Scientist: A loop phenylalanine sits among the helical residues of this site on bacterial small ribosomal subunit protein uS8. How does the binder meet it?

The target is: MSMQDPIADMLTRIRNGQAANKAAVTMPSSKLKVAIANVLKEEGFIEDFKVEGDTKPELELTLKYFQGKSCCRKHSACQPPRSAHL

The starting minibinder is: SMEEIEAEFVRRMSRRTGFSPRQVRRIFRGLMEIMVANLGYDVDAEEFFRGNPAAMRRMARVARRIVAAAAQ

Here is the predicted structure of the unmutated complex.
Amino acid sequence: MSMQDPIADMLTRIRNGQAANKAAVTMPSSKLKVAIANVLKEEGFIEDFKVEGDTKPELELTLKYFQGKSCCRKHSACQPPRSAHL
Amino acid sequence: SMEEIEAEFVRRMSRRTGFSPRQVRRIFRGLMEIMVANLGYDVDAEEFFRGNPAAMRRMARVARRIVAAAAQ
């Protein structure tokens, strides 16, 4: 694969980690990847991120799994107490 | 169609940022898959977004933020 797709590679690593039910994924850190990780965290796509390491810093993304379908009481989309509503 | 909306987004963002259309499309698709996975169940990504215009708009906004951040 070409090095022309570092962002797509990052997103693929995230998706693959989600599919494998990993708690976190790691990759070599860069200013580009940190900027993207910040957007993902702000938009709620990942739980958190951090950069660690002295010589070869690594970016670690904490993955987020339980969203939306876990009976968010927002509306009648899940098992809200409909009888209590009536 | 969803494919036409994707193609227009890819073309527009590629022109604005200088990223190749292939790179922009891969970012767009990667975000679609991540968003569906965050829902915590097995949902076909294309089917999900065809039926959810609000989710499609949010995904496009996030994709724009990512591409813009990468261009800075």

Colleague: That is target Phe45, touched by binder helices 2 and 4. Helix 2 also covers target Leu11 and Arg15, while helix 4 reaches target Val39, Glu42 and Glu43. Every structure and outcome here comes from computational prediction, with nothing measured in a lab. Each round mutates the incumbent, the best binder so far.

Scientist: What happens with p.Ile34Tyr and p.Ala69Trp?

Colleague: Predicted affinity decreases sharply. Binder Ile34 originally nestles against target Leu11, Ile14, Arg15 and Phe45, while binder Ala69 grazes target Ala35. The large rings may not fit, but the mutant cannot be placed reliably, so neither can be singled out.

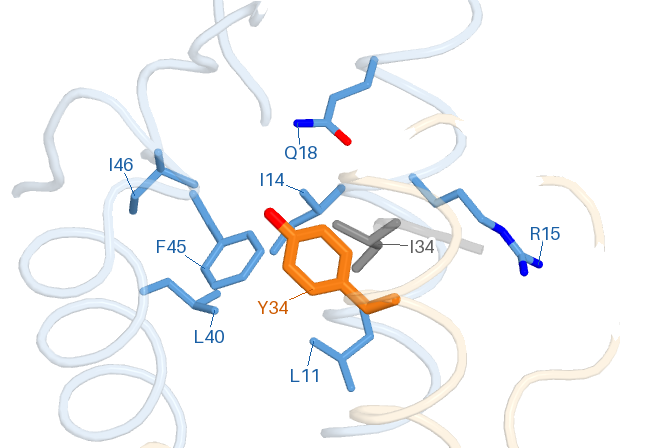
Binder p.Ile34Tyr is shown with the old side chain gray, the new one orange, and target residues including Leu11, Ile14 and Phe45 blue. In every panel, a dashed line is a polar contact in that particular model; the text goes by what most predictions agree on, which may be fewer bonds.

Scientist: And p.Glu33Val with p.Arg65His?

Colleague: That is a far poorer predicted binder, so the starting design stays. Binder Glu33 normally forms a salt bridge with target Arg15, as binder Arg65 does with target Glu42 and Glu43. Removing those charges plausibly hurts, though there is no trustworthy mutant complex to inspect.

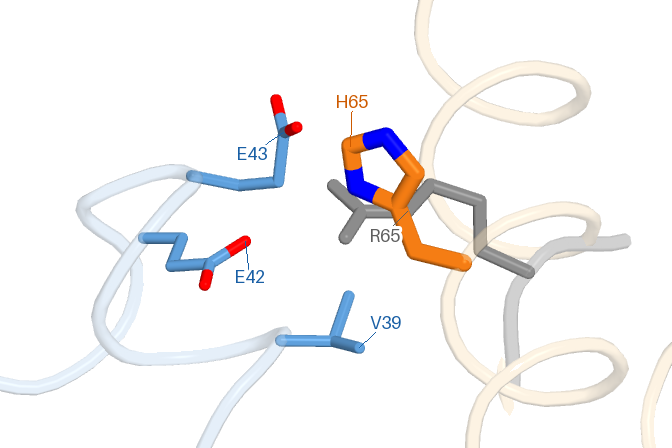
Binder p.Arg65His appears beside target Val39, Glu42 and Glu43.

Scientist: What about p.Phe19Lys, p.Ile34Val, p.Met35Val and p.Asn38Pro together?

Colleague: The modelled interaction gets stronger, and this becomes the incumbent. Lys19, in a binder loop, gains a salt bridge to target Asp5. On helix 2, Val34 keeps target Leu11 and Ile14, Val35 keeps target Phe45, and Pro38 trades asparagine's hydrogen bonds for contact with target Phe66. The binder also repositions, so the credit belongs to the set.

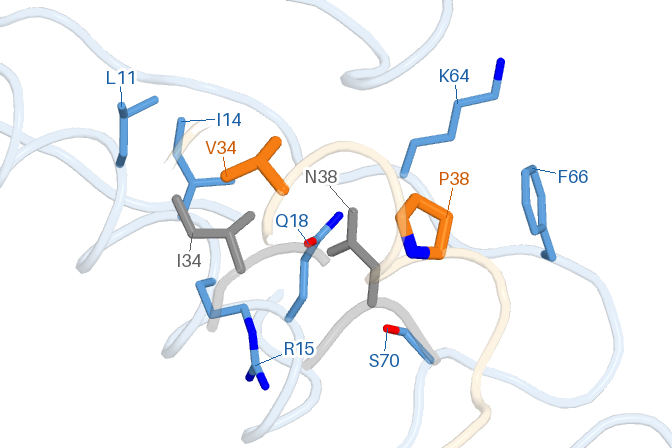
Binder p.Asn38Pro and p.Ile34Val are drawn with target Leu11, Ile14, Gln18 and Phe66.

Scientist: How do p.Gly30Leu and p.Leu39Met fare?

Colleague: They bring a predicted gain and are both kept. Binder Leu30 rests against target Ala8 and Leu11, probably filling space that glycine leaves empty. Farther along helix 2, Met39 meets target Phe66, whereas leucine only brushes target Pro81.

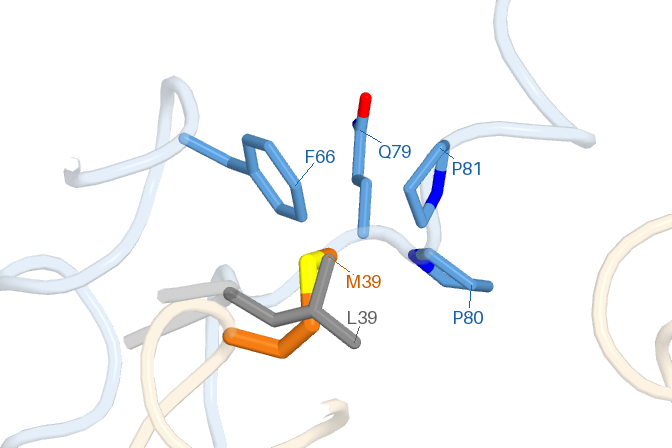
Binder p.Leu39Met is shown near target Phe66 and Pro81, with the old binder overlaid on the new pose.

Scientist: Suppose we apply p.Lys19Phe and p.Val34Ile?

Colleague: That design is predicted to bind more weakly and is dropped. Binder Ile34 makes the same contacts as valine, but binder Phe19 cannot pair with target Asp5. The lost salt bridge is the likelier cause, although it is not tested alone.

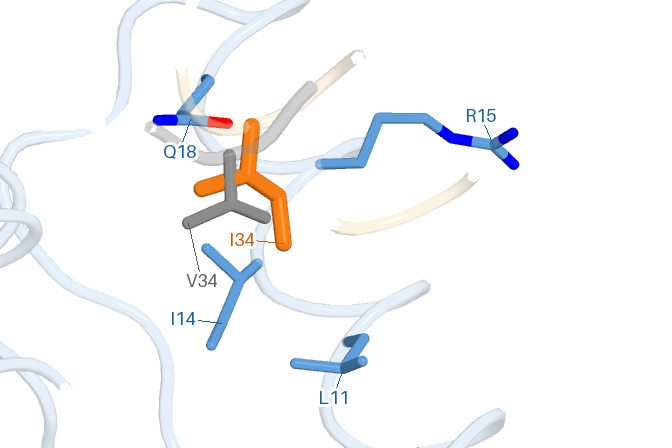
Binder p.Val34Ile faces target Leu11, Ile14, Arg15 and Gln18.

Scientist: What do p.Arg26Gly and p.Arg65Lys do?

Colleague: They cause a large predicted loss. Binder Lys65 pairs with target Glu43 only, where arginine's broader charged group also reaches Glu42. Binder Arg26 has little contact to lose, but glycine may loosen helix 2. The binder shifts, and its Lys19 parts from target Asp5.

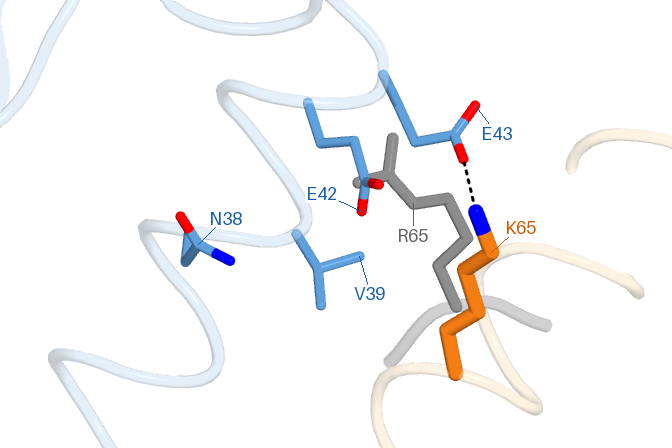
Binder p.Arg65Lys is drawn with target Val39, Glu42 and Glu43.

Scientist: And the round combining p.Leu30Val, p.Met39Tyr, p.Arg61Met and p.Arg65Glu?

Colleague: Predicted affinity decreases. Both binder arginines give up their salt bridges, and Glu65 puts a negative charge near target Glu43, which probably repels it. Binder Val30 no longer reaches target Ala8. In the shifted complex, binder Tyr39 adds contact with target Pro81, apparently too little to compensate.

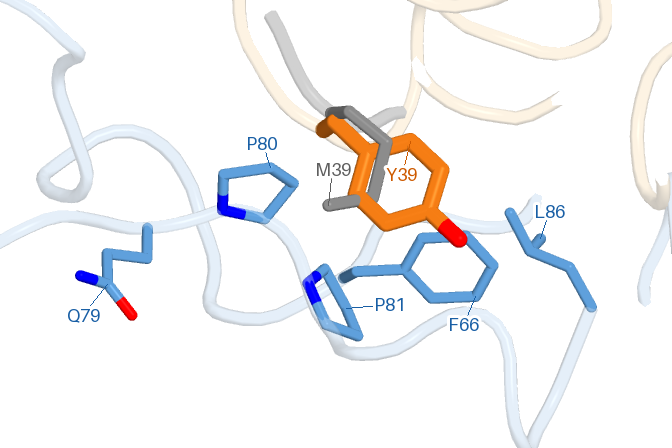
Binder p.Met39Tyr appears with target Phe66, Pro80 and Pro81.

Scientist: How about p.Leu30Phe with p.Gly40Pro?

Colleague: The modelled interaction gets much weaker. Binder Phe30 reaches a broad hydrophobic patch including target Met10, Ile36 and Leu40, and Pro40 in the binder's loop meets target Phe66. Yet the binder moves, separating its Lys19 from target Asp5 and its Ile27 from target Ile7. The ring may win its contacts at the expense of the overall fit.

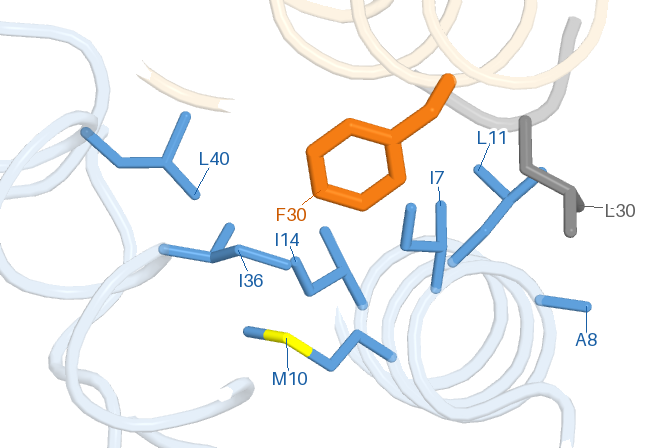
Binder p.Leu30Phe is shown among target Ile7, Met10, Leu11, Ile36 and Leu40.

Scientist: What does p.Gln23Asn do alone?

Colleague: Predicted affinity is essentially unchanged, so the incumbent stands. Asn23 on binder helix 2 hydrogen-bonds to target Asp5, which glutamine hardly reaches, while binder Val62 loses target Val39. A new hydrogen bond need not pay, since it often replaces one to water.

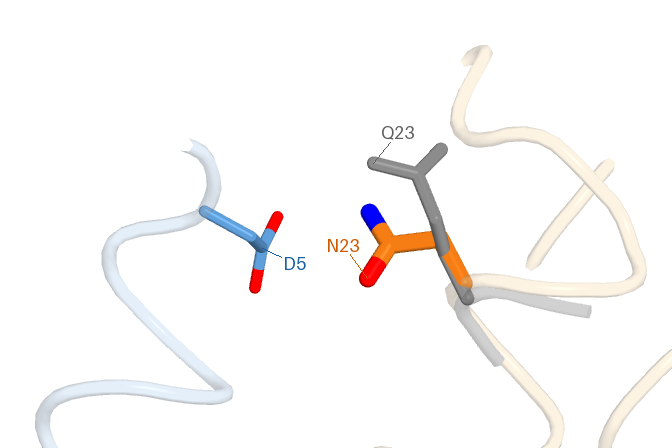
Binder p.Gln23Asn sits beside target Asp5.

Scientist: And p.Ala37Phe with p.Phe49Leu?

Colleague: This design is predicted to bind more tightly, and both mutations carry forward. Binder Phe37 keeps alanine's contact with target Gln18 and adds target Tyr65, while binder Pro38 and Met39 settle against target Phe45. Position 49, on binder helix 3, makes no lasting contact either way, so the new aromatic packing is the likelier explanation.

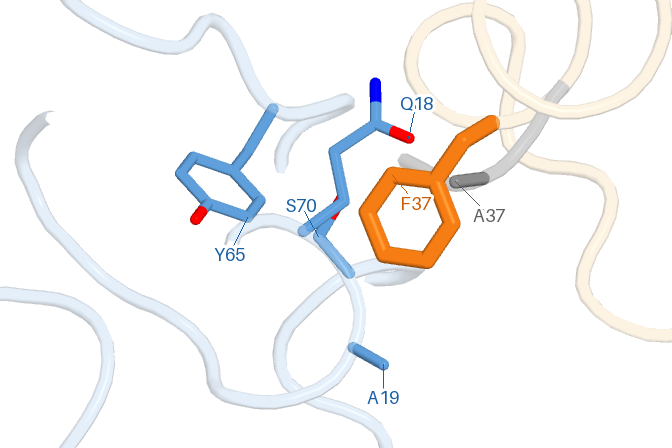
Binder p.Ala37Phe is drawn with target Gln18, Ala19 and Tyr65.

Scientist: What comes of p.Asp42Asn?

Colleague: The modelled interaction stays about level, and the mutation is not kept. Binder Asp42, in a loop, only skims target Lys69 and Cys72, and asparagine has no persistent partner. That charge seems to matter little.

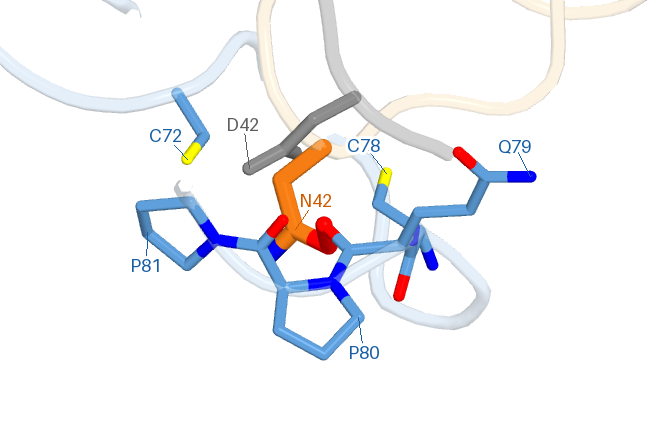
Binder p.Asp42Asn appears with target Cys72, Cys78 and Gln79, with the old binder superimposed on the new pose.

Scientist: And p.Val24Ala?

Colleague: It makes a better predicted binder, which takes over as incumbent. Neither side chain at this helix 2 position holds contact with the target. Elsewhere, binder Tyr41 gains target Phe66 and binder Ala69 gains target Ala35. The effect seems indirect, and the contacts do not reveal its mechanism.

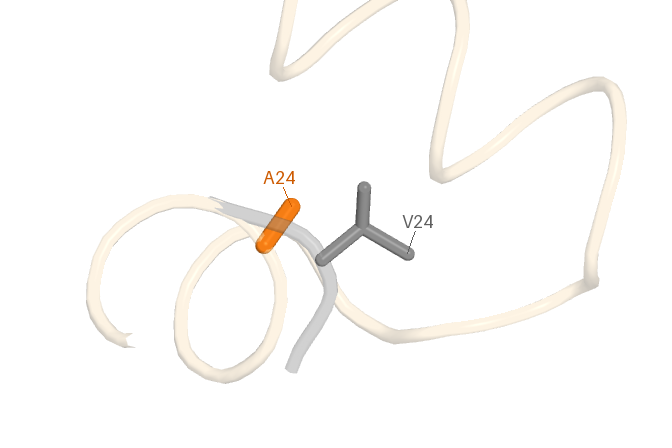
Binder p.Val24Ala is shown with no target residue near enough to draw.

Scientist: What about p.Phe37Thr and p.Pro38Asn?

Colleague: Predicted affinity decreases steeply. Binder Thr37 retains target Gln18 but loses Tyr65. Binder Asn38 hydrogen-bonds to the backbone of target Lys64, replacing proline's packing against target Phe45 and Lys64. Small polar groups seem a poor exchange for those rings.

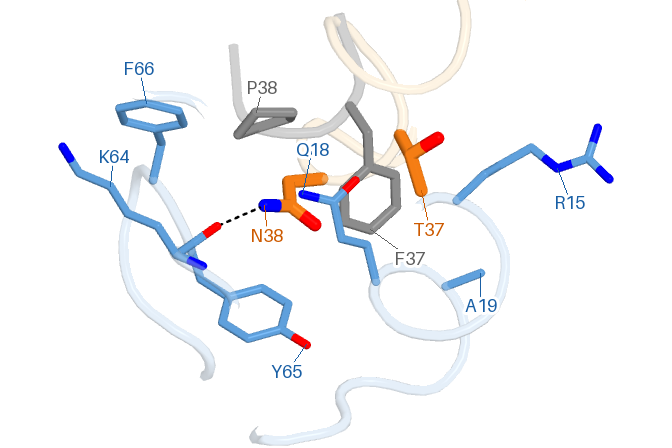
Binder p.Pro38Asn and p.Phe37Thr are shown near target Gln18, Lys64 and Tyr65, with the old binder overlaid on the new pose.

Scientist: How do p.Val34His and p.Ala69Ile turn out?

Colleague: They give a much poorer predicted binder. Binder His34 keeps only target Arg15, losing Leu11, Ile14 and the backbone hydrogen bond to Gln18. Binder Ile69 adds target Ile36. As with tyrosine earlier, a polar ring may suit position 34 badly, though both rounds also change position 69.

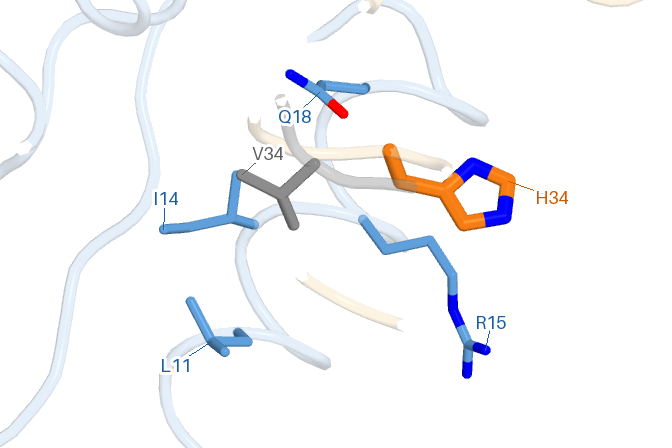
Binder p.Val34His is drawn with target Leu11, Ile14, Arg15 and Gln18.

Scientist: And p.Glu33Arg with p.Pro38Asn?

Colleague: The predicted loss is large. Binder Arg33 sets a positive charge beside target Arg15, turning a salt bridge into likely repulsion. Binder Asn38 still touches target Phe45 and hydrogen-bonds to its backbone, but loses target Lys64. Either mutation could contribute.

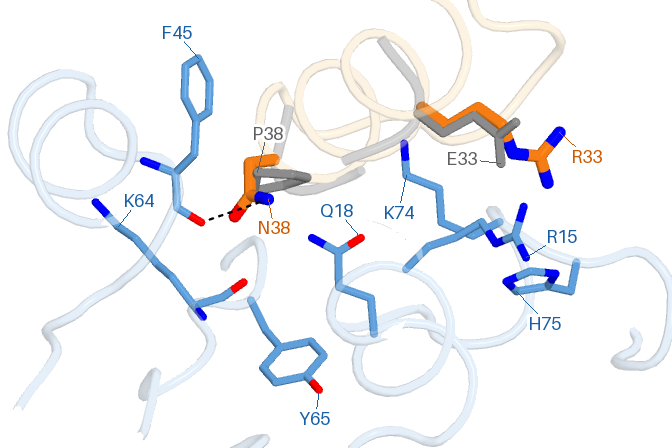
Binder p.Pro38Asn and p.Glu33Arg appear with target Arg15, Phe45 and Lys64.

Scientist: What happens with p.Phe37Leu and p.Pro38Asn?

Colleague: That design is predicted to bind far more weakly. Binder Leu37, though hydrophobic, misses target Tyr65. Binder Asn38 hydrogen-bonds to the target backbone at Phe45 and Lys64, yet binder Val34, Met39 and Tyr41 each lose packing. Proline may help seat this stretch, but it is never replaced alone.

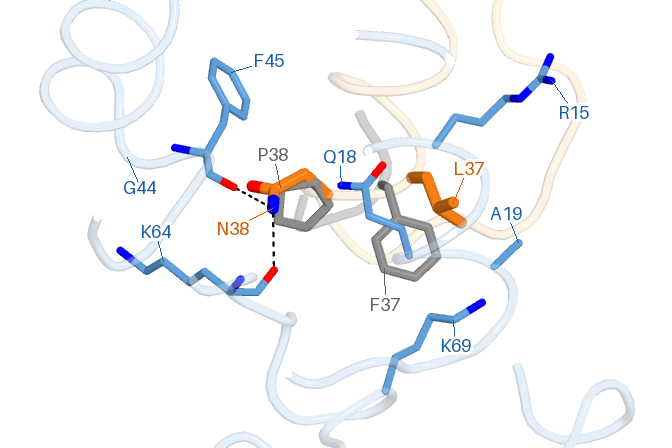
Binder p.Pro38Asn and p.Phe37Leu are shown beside target Gln18, Phe45 and Lys64.

Scientist: Which design comes out best overall?

Colleague: The incumbent from the p.Val24Ala round, a far better predicted binder than the start, with a confidently modelled interface. It also carries p.Phe19Lys, p.Gly30Leu, p.Ile34Val, p.Met35Val, p.Ala37Phe, p.Asn38Pro, p.Leu39Met and p.Phe49Leu.

Its sequence is: SMEEIEAEFVRRMSRRTGKSPRQARRIFRLLMEVVVFPMGYDVDAEEFLRGNPAAMRRMARVARRIVAAAAQ

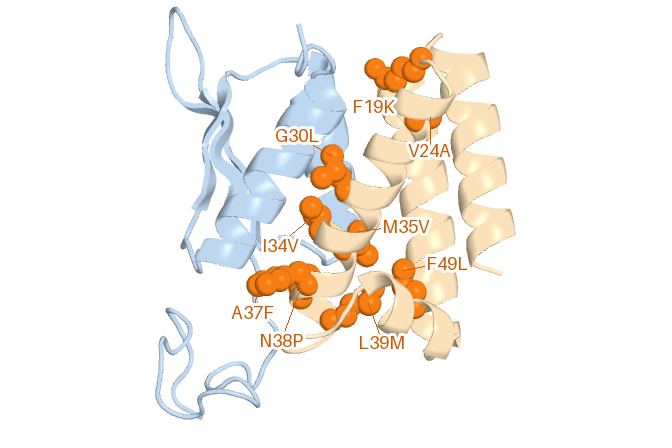
The final complex shows the target pale blue and the binder pale orange, with side chains that differ from the start as orange spheres.

Scientist: So what does this target want from a binder?

Colleague: The predictions favor a hydrophobic centre flanked by complementary charges, though most evidence comes from combined mutations. On the binder, that means aliphatic Leu30 and Val34 against target Leu11, compact Val35 and Pro38 with flexible Met39 around target Phe45, and aromatic Phe37 reaching target Tyr65. Around these, binder Lys19 pairs with target Asp5, binder Glu33 with target Arg15, and binder Arg61 and Arg65 with the target's Glu42 and Glu43 patch. Away from the interface, alanine is favored over valine at binder position 24.

The predictions argue against rings at binder positions 30 and 34, replacing Phe37 and Pro38 together, combining glycine at 26 with lysine at 65, and placing like charges opposite target Arg15 or Glu43.